How do you bury hydrophobic side chains on a surface crowded with carboxylates? That is the problem posed by this DUF2634 domain-containing protein from the Bacteroidota/Chlorobiota group. The site is mostly β-strand, with nonpolar and aromatic residues lying among many aspartates and glutamates, which are costly to strip of water unless they get a polar partner in return.

Target sequence: MLTTYEIKPDIGLGEIKFGTKMKDFMAGFGKPDEVDEIDEIDDIDEDGEMHTTLLHYWDKGFSVFFVGLSAQILAGIETDHPETNLFGKKIMGMQRNDLEKLMKSKGYSYYETEHDNNDVRLSYDVSMMDFFFRDDKLVYMNFGVLVNDDGRIETV

Starting binder: MFDQKDASKIVRELISFIKNAPDKEEVFGLLKKFVKFLKSGKTISEIFFILIKLVFAYRYWEKYRR

Backbone model:
Amino acid sequence: MLTTYEIKPDIGLGEIKFGTKMKDFMAGFGKPDEVDEIDEIDDIDEDGEMHTTLLHYWDKGFSVFFVGLSAQILAGIETDHPETNLFGKKIMGMQRNDLEKLMKSKGYSYYETEHDNNDVRLSYDVSMMDFFFRDDKLVYMNFGVLVNDDGRIETV
Amino acid sequence: MFDQKDASKIVRELISFIKNAPDKEEVFGLLKKFVKFLKSGKTISEIFFILIKLVFAYRYWEKYRR
């Protein structure tokens, strides 16, 4: 199980690594508390069926998202755990301005915003990182990696 | 490399449909329709990017906004 909640962009969260096959992930992290299968399209002649699976570990404060045509590989992570750490800082509860300064200090300057009532989503698409603020306090984030047409992680 | 700005624009456009969906079953149905629509003009990489972002935005709303 996780011993740290350190976010490493493009790499993973603690011991969780992007590119891990779902079978190997479950062997290491155990049975999830809940499973969601979101895409069950079976109508493509030669393309095969797209499958996506979300594994929830509620009491551990994270979920992992697997994508692929034949193999399921880890491409997305979400967390709201209080010990979530980015660039050496605990980020949950940060005000938006403080998070923006932290991100800028590490070279992540471009983001887009979406407002919805008292919620704000900051999207740093180059790193596939989204930060969600409620009443100007960070409460949730998710991040991922690109999966190319071959079903492999694309780091560029 | 796919155009991240274009894919992100599509995510923002499709998020509004998911935001207005009444329940999880409707959200999953919309996601299936979006994938079917996108396959005609987008690469697998673009579709996965869009799907990951839509699913996680739905997850936030399910947990925090309902």

All structures and changes in binding described here are computed predictions, not lab measurements.

The binder is a 66-residue, three-helix miniprotein. Its helix 3 lies across the target's strands, presenting Phe48, Phe49, Ile52, Phe56 and Tyr60, while helices 1 and 2 reach the acidic flanks. Each mutant is made from, and compared with, the working design, meaning the best one so far.

Lys53→Arg + Tyr64→Gln ranks about level with the start. Arg53 keeps the salt bridge to target Asp130 and adds one to Asp125, but comes close to the target's positive Arg121. Gln64 gives up tyrosine's contacts with target Asp80, Val139 and Tyr140, and engages only Arg134. Gains and losses may cancel, and neither substitution is kept.

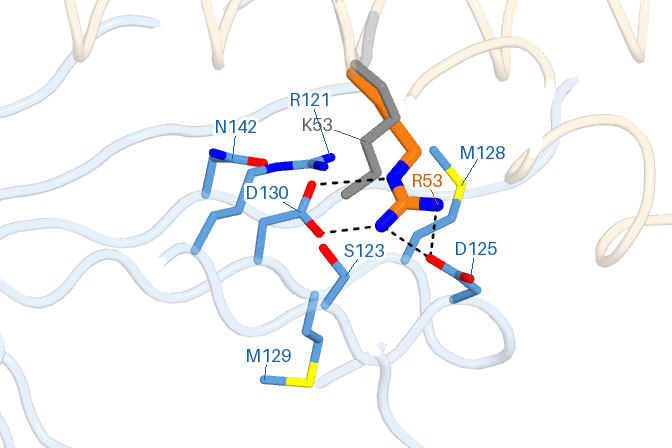
Lys53→Arg, with the old side chain gray, the new one orange and target residues blue, including Arg121, Asp125 and Asp130. Here and below, any dashes link polar atoms that lie close in one sampled model; the description keeps to bonds found in a majority of the models.

Lys19→Glu + Phe56→Ala ranks worse. On helix 1, a salt bridge to target Asp116 becomes a meeting of like charges. On helix 3, alanine keeps the backbone hydrogen bond to target Tyr140 but cannot cover Phe65, Gly76, Ile77 and Glu78 as the ring did. Either change could be costly, and this pair does not separate them.

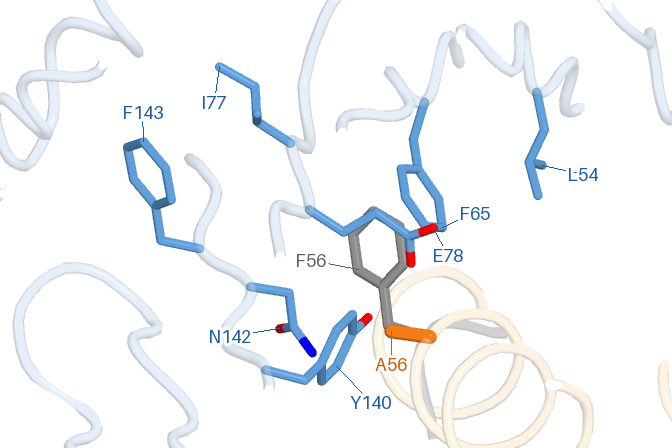
Phe56→Ala among target Phe65, Ile77, Glu78, Tyr140 and Asn142.

With Arg59→Lys + Arg65→Gln, the ranking hardly moves. Lys59 stays against target Leu54 and His56, leaves Trp58, and switches its salt bridge from Glu78 to Asp36. In the binder's tail, Gln65 replaces salt bridges to target Asp116 and Asp119 with hydrogen bonds. The acidic surface seems to offer alternative partners, and the working design stays as it is.

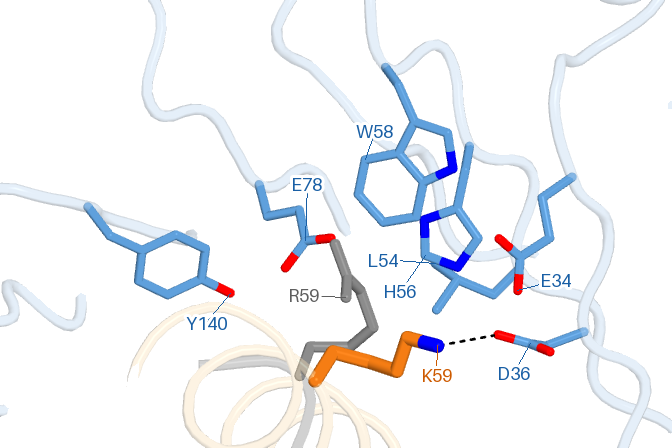
Arg59→Lys with target Asp36, Leu54, His56, Trp58 and Glu78.

Phe56→His + Tyr60→Ala ranks far worse. The mutant cannot be placed reliably on the target, so there are no new contacts to read. Beforehand, Phe56 covered the patch around target Phe65, and Tyr60 lay against target Phe132 and Tyr140 while hydrogen bonding to Asp119. Making one ring polar and deleting its neighbor plausibly removes a central anchor.

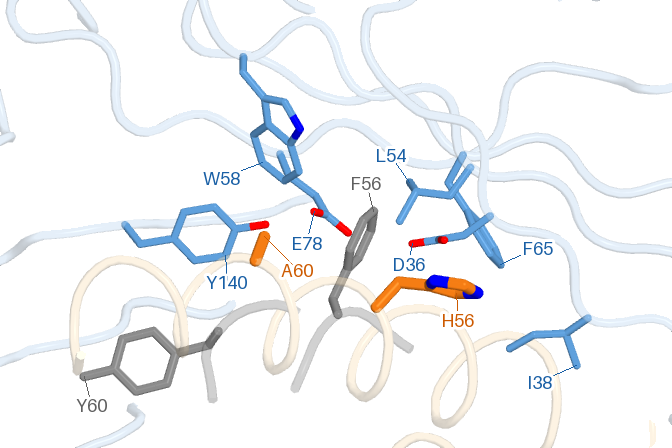
Phe56→His + Tyr60→Ala, shown with target Trp58, Phe65, Glu78 and Tyr140.

Ile15→Leu + Lys32→Ile makes no real difference and is not kept. Position 15 on helix 1 only grazes target Arg121 with either isomer. On helix 2, Lys32 brushed target Ile38 and Ile41, whereas isoleucine rests against Asp39. Both positions look too peripheral for these changes to matter.

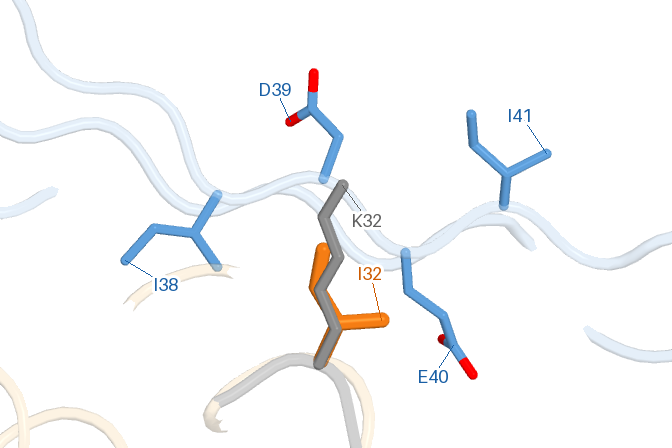
Lys32→Ile beside target Ile38, Asp39, Glu40 and Ile41.

Ser8→Ala + Ala21→Val ranks better and becomes the working design. Ala8 sits against target Asp125 where serine made a hydrogen bond, and loop position 21 has no lasting target contact before or after. Elsewhere, binder Gln4 reaches target Leu146 and binder Lys53 hydrogen bonds to target Asn142, while binder Arg12 loses its salt bridge to target Glu112. Alanine's higher helix propensity may steady helix 1, but neither substitution can be credited alone.

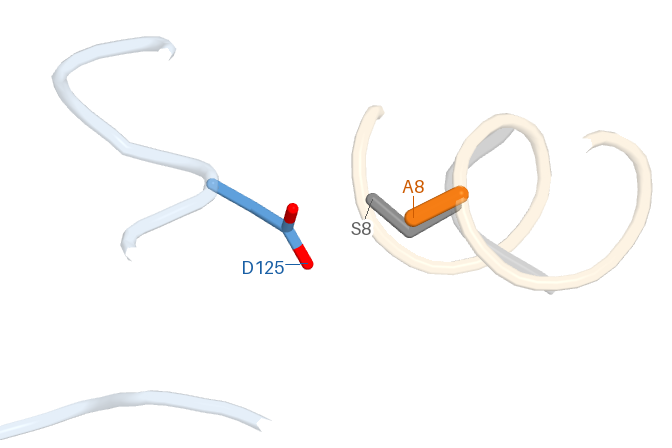
Ser8→Ala next to target Asp125.

For Arg12→Met + Phe49→Leu, the ranking is far worse. Arg12 on helix 1 had been lying along target Glu112 and Glu114, ion paired with the latter, and methionine merely skims Thr113. Leu49 still meets target Met128 and also reaches Leu146, but the start of helix 3 loses contacts with target Asn148 and Asp149. The lost charge, the lost ring or both could be responsible.

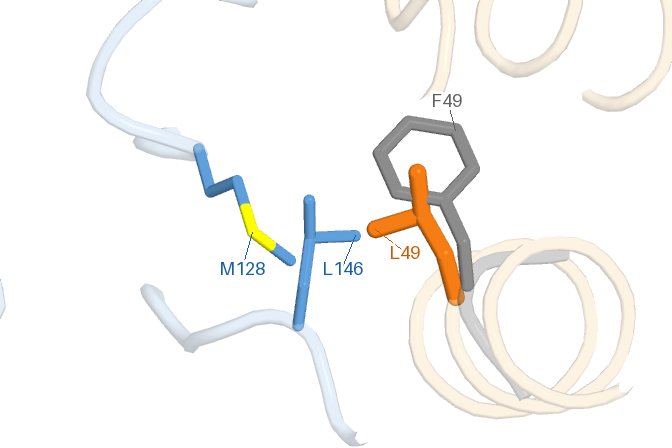
Phe49→Leu with target Met128 and Leu146.

Gln4→Val + Arg65→Gly ranks better, and both substitutions are carried forward. Gln4 hydrogen bonded to the backbone of target Asp125. Valine instead nestles against that residue and Leu146, a nonpolar neighbor that may suit it. Arg65 no longer had a stable partner in the working design, and glycine just brushes target Arg134. Binder Lys5 and Val55 also pick up target Tyr110 and Ile38, respectively. The gain could come from either end of the chain.

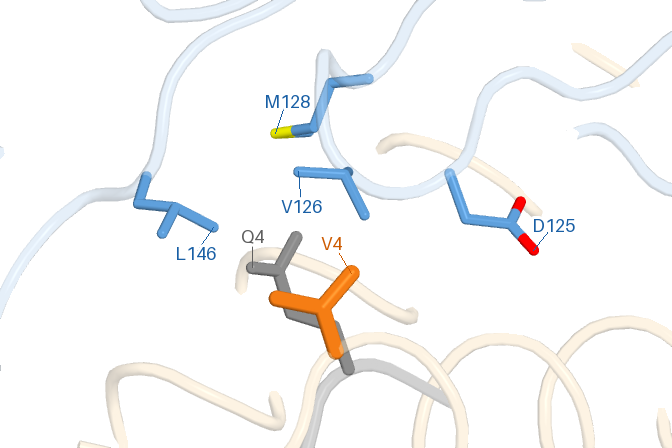
Gln4→Val among target Asp125, Val126, Met128 and Leu146.

Lys19→Glu + Lys24→Ala comes out about even and is not adopted. Glu19 again faces the like charge of target Asp116, and Ala24 on helix 2 drops the salt bridges to target Glu34 and Asp36. Binder Arg59 takes over those acids, which may compensate. Since Glu19 is tolerated here, Phe56→Ala is the likelier cause of the decline when those two were combined.

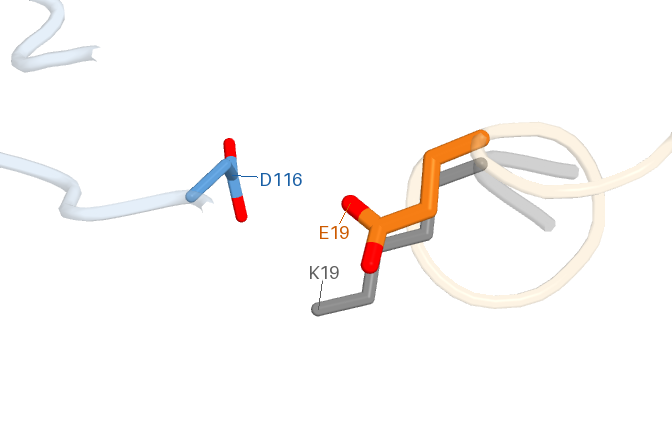
Lys19→Glu next to target Asp116.

Asn20→Asp + Arg66→Asn leaves the ranking essentially unchanged, so the working design stands. One position is in the loop after helix 1 and the other is the C-terminus. Neither holds a target contact before or after, as expected of polar side chains facing solvent.

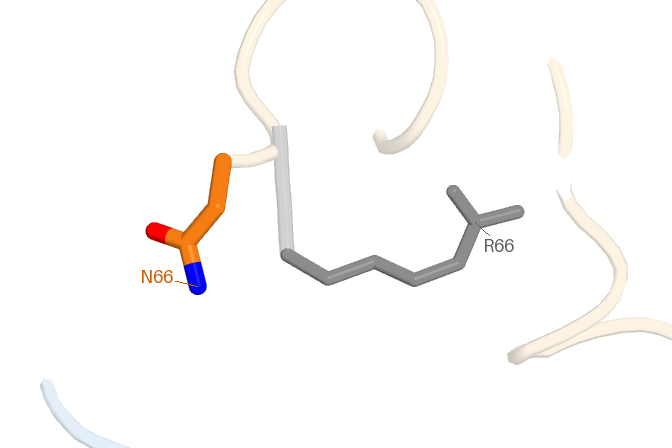
Arg66→Asn, with the old binder laid onto the new pose and no target residue near enough to draw.

Gly29→Lys + Phe49→Thr ranks worse. Position 29 on helix 2 makes no persistent target contact either way. Thr49 still touches target Met128, but nearby binder Ile52 no longer does, and binder Leu31 parts from target Ile38. A small, β-branched polar residue probably fills this space less well than phenylalanine, although an effect of Lys29 on the fold cannot be excluded.

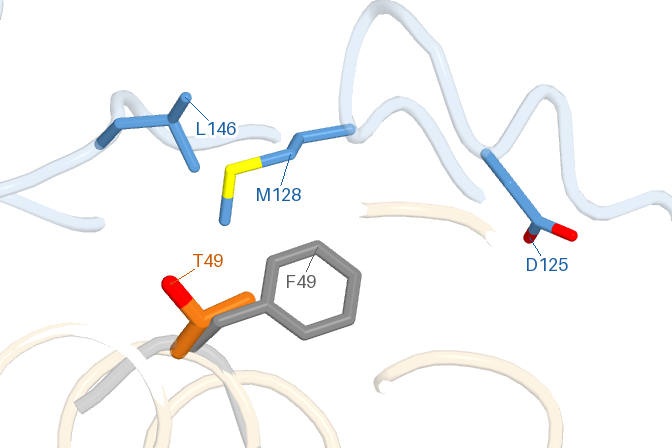
Phe49→Thr with target Asp125, Met128 and Leu146.

On helix 2, Phe28→Glu + Lys39→His also ranks worse. Phe28 lay over target Asp36 and Ile38, while glutamate hardly reaches Glu37 and Ile38 and brings negative charge to an acidic stretch. His39 trades lysine's contacts with target Glu46 and Met50 for the target's Ile44. Helix 3 also loses contact with target Thr52 and Ile38. Poorer packing on this flank is a reasonable explanation, with the blame unresolved.

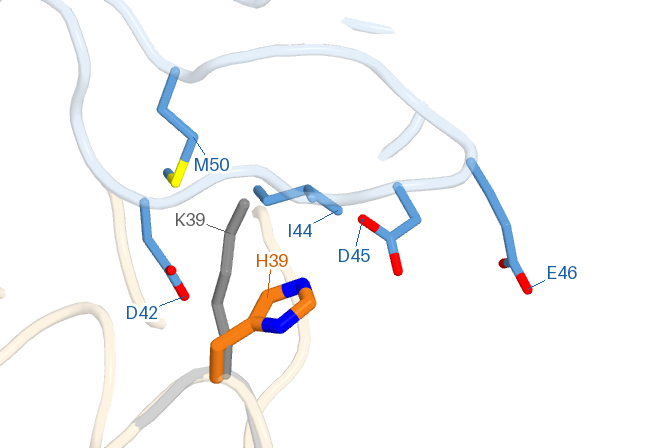
Lys39→His near target Asp42, Ile44, Asp45, Glu46 and Met50.

Lys36→Glu + Ala57→Val roughly ties with the working design and is set aside. Position 36 on helix 2 shifts from grazing target Asp43 to grazing Ile41. On helix 3, the larger Val57 reaches target Arg121, and binder Tyr60 gains a hydrogen bond to target Arg134. These extra contacts bring no evident benefit.

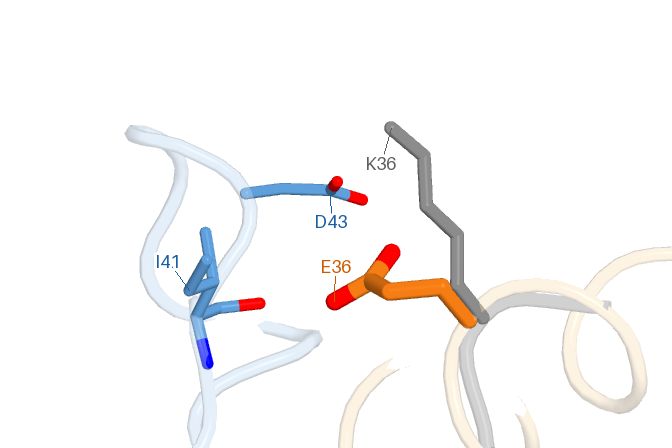
Lys36→Glu near target Ile41 and Asp43.

Phe48→Trp + Phe49→Thr ranks worse. Tryptophan retains the contacts with target Met50, Val67, Gly68 and Val147 and extends to Leu69. Thr49 touches target Met128 and Leu146, but once again binder Ile52 leaves target Met128 and binder Leu31 leaves target Ile38. The recurrence of those losses casts suspicion on the threonine.

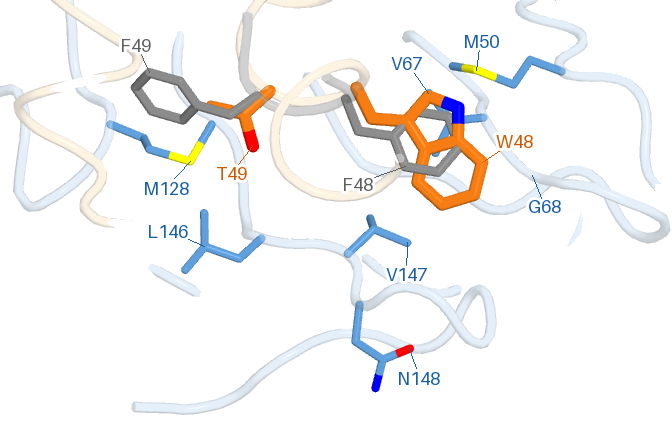
Phe48→Trp + Phe49→Thr among target Met50, Val67, Met128, Leu146 and Val147.

Met1→Glu + Val4→Leu ranks about the same and is not retained. Glu1 abandons methionine's contacts with target Leu146 and Glu154. Leu4 stays on target Asp125 but exchanges Leu146 for Val126 and Val156. This edge of the site apparently accepts more than one aliphatic arrangement.

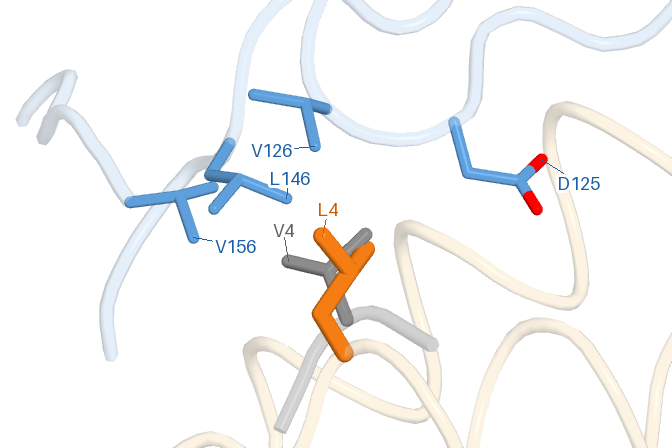
Val4→Leu with target Asp125, Val126, Leu146 and Val156.

Leu51→Met + Lys63→Ser, both on helix 3, has no clear effect on the ranking and is not kept. Leucine's contact with target Thr52 gives way to lighter methionine contacts with Ile38, Thr52 and Phe65. Ser63 forfeits the salt bridge to target Asp80, suggesting that this outlying ion pair contributes little.

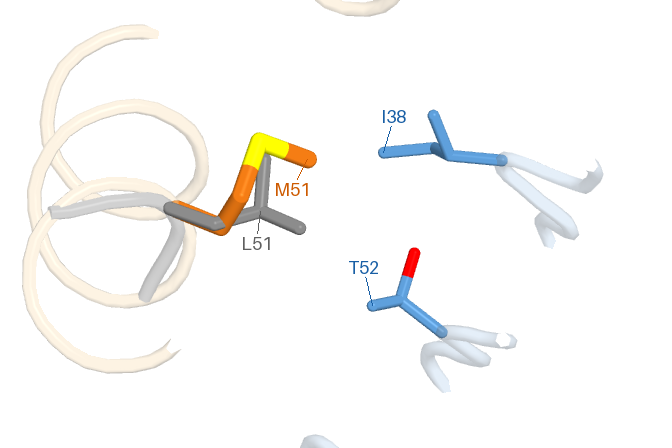
Leu51→Met beside target Ile38 and Thr52.

With Leu51→Ala + Arg66→Ser, the design ranks worse. Alanine falls short of target Thr52 and only skims Met50 and Phe65, while the previously free terminal position now brushes target Arg134. Because position 66 tolerated asparagine and position 51 tolerated methionine, the simplest inference is that 51 needs nonpolar bulk.

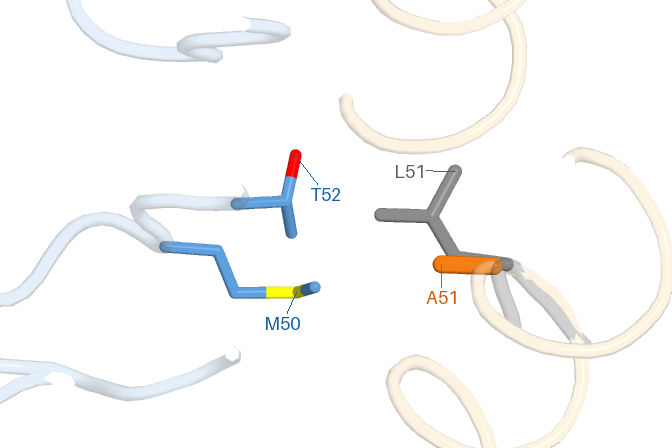
Leu51→Ala beside target Met50 and Thr52.

Tyr60→His + Arg66→Tyr ranks far worse, and the binder adopts a different pose. His60 loses target Asp119, Phe132 and Val139, lying instead by Glu78, Asp80 and Tyr140. Both new side chains hydrogen bond to target Asp80, and Tyr66 also leans on Val139. Histidine may be too short to do tyrosine's job, or the new terminal ring may favor another arrangement.

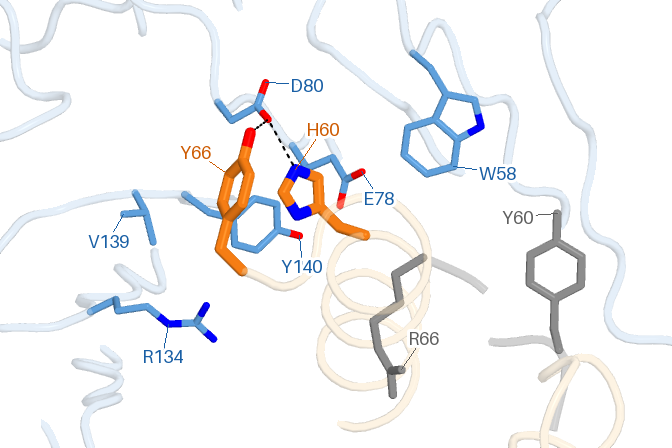
Tyr60→His + Arg66→Tyr, with the old binder laid onto the new pose, near target Glu78, Asp80, Val139 and Tyr140.

Lys32→Arg + Phe48→Trp ranks on a par with the working design, which is retained. Arg32 turns a glancing contact into a hydrogen bond to the backbone of target Asp39. Trp48 covers phenylalanine's patch plus target Leu69 and Gly151. The larger ring appears acceptable with Phe49 intact, which strengthens the case against Thr49 in the earlier pairing.

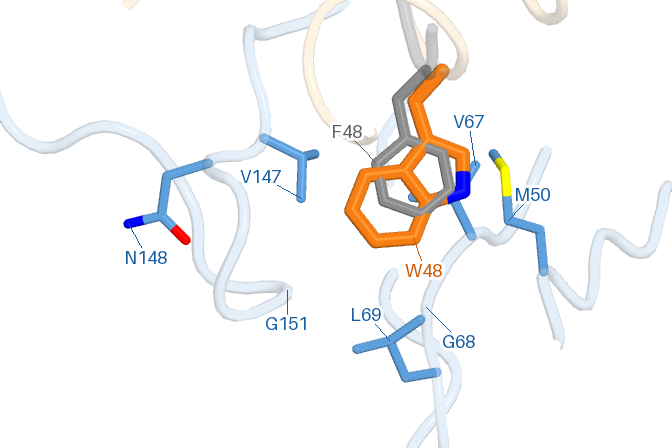
Phe48→Trp among target Met50, Val67, Gly68, Leu69, Val147 and Gly151.

The best design overall is Gln4→Val + Ser8→Ala + Ala21→Val + Arg65→Gly. It ranks far better than the start, and its interface is predicted with confidence.

Final binder: MFDVKDAAKIVRELISFIKNVPDKEEVFGLLKKFVKFLKSGKTISEIFFILIKLVFAYRYWEKYGR

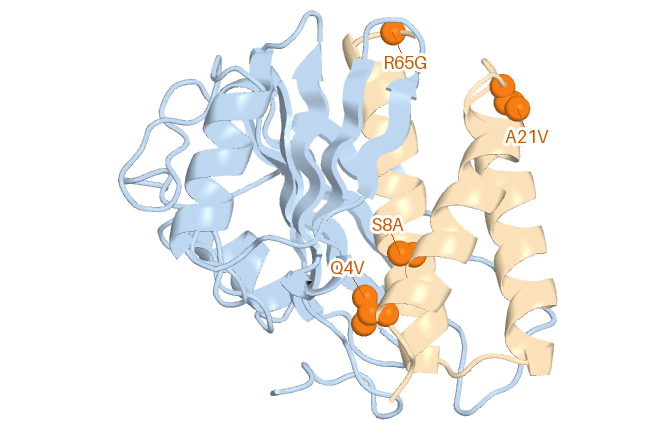
The final complex, with the target pale blue, the binder pale orange and side chains that differ from the start as orange spheres.

For this target, the predictions favor a helix that lays large nonpolar side chains across the strands. On the binder, that means phenylalanine or tryptophan at 48 against target Met50 and Val67, Phe49 against target Met128, and leucine or methionine at 51. Binder Ile52 and Phe56 cover target Phe65, and Tyr60 combines aromatic packing with a hydrogen bond to target Asp119. These preferences are inferred from paired substitutions, and Ile52 was never varied.

Around that core, the favored binder offers basic residues at 12, 53 and 59 to the target's carboxylates and keeps Phe28 over target Ile38. Its helix 1 has an aliphatic residue at 4 and alanine at 8, which arrived alongside Gly65 and Val21. The outer salt bridges from binder positions 19, 24 and 63 look dispensable. What the predictions disfavor is shrinking or adding polarity at 49, 51, 56 or 60, and probably also removing the charge at 12 or putting an acid at 28.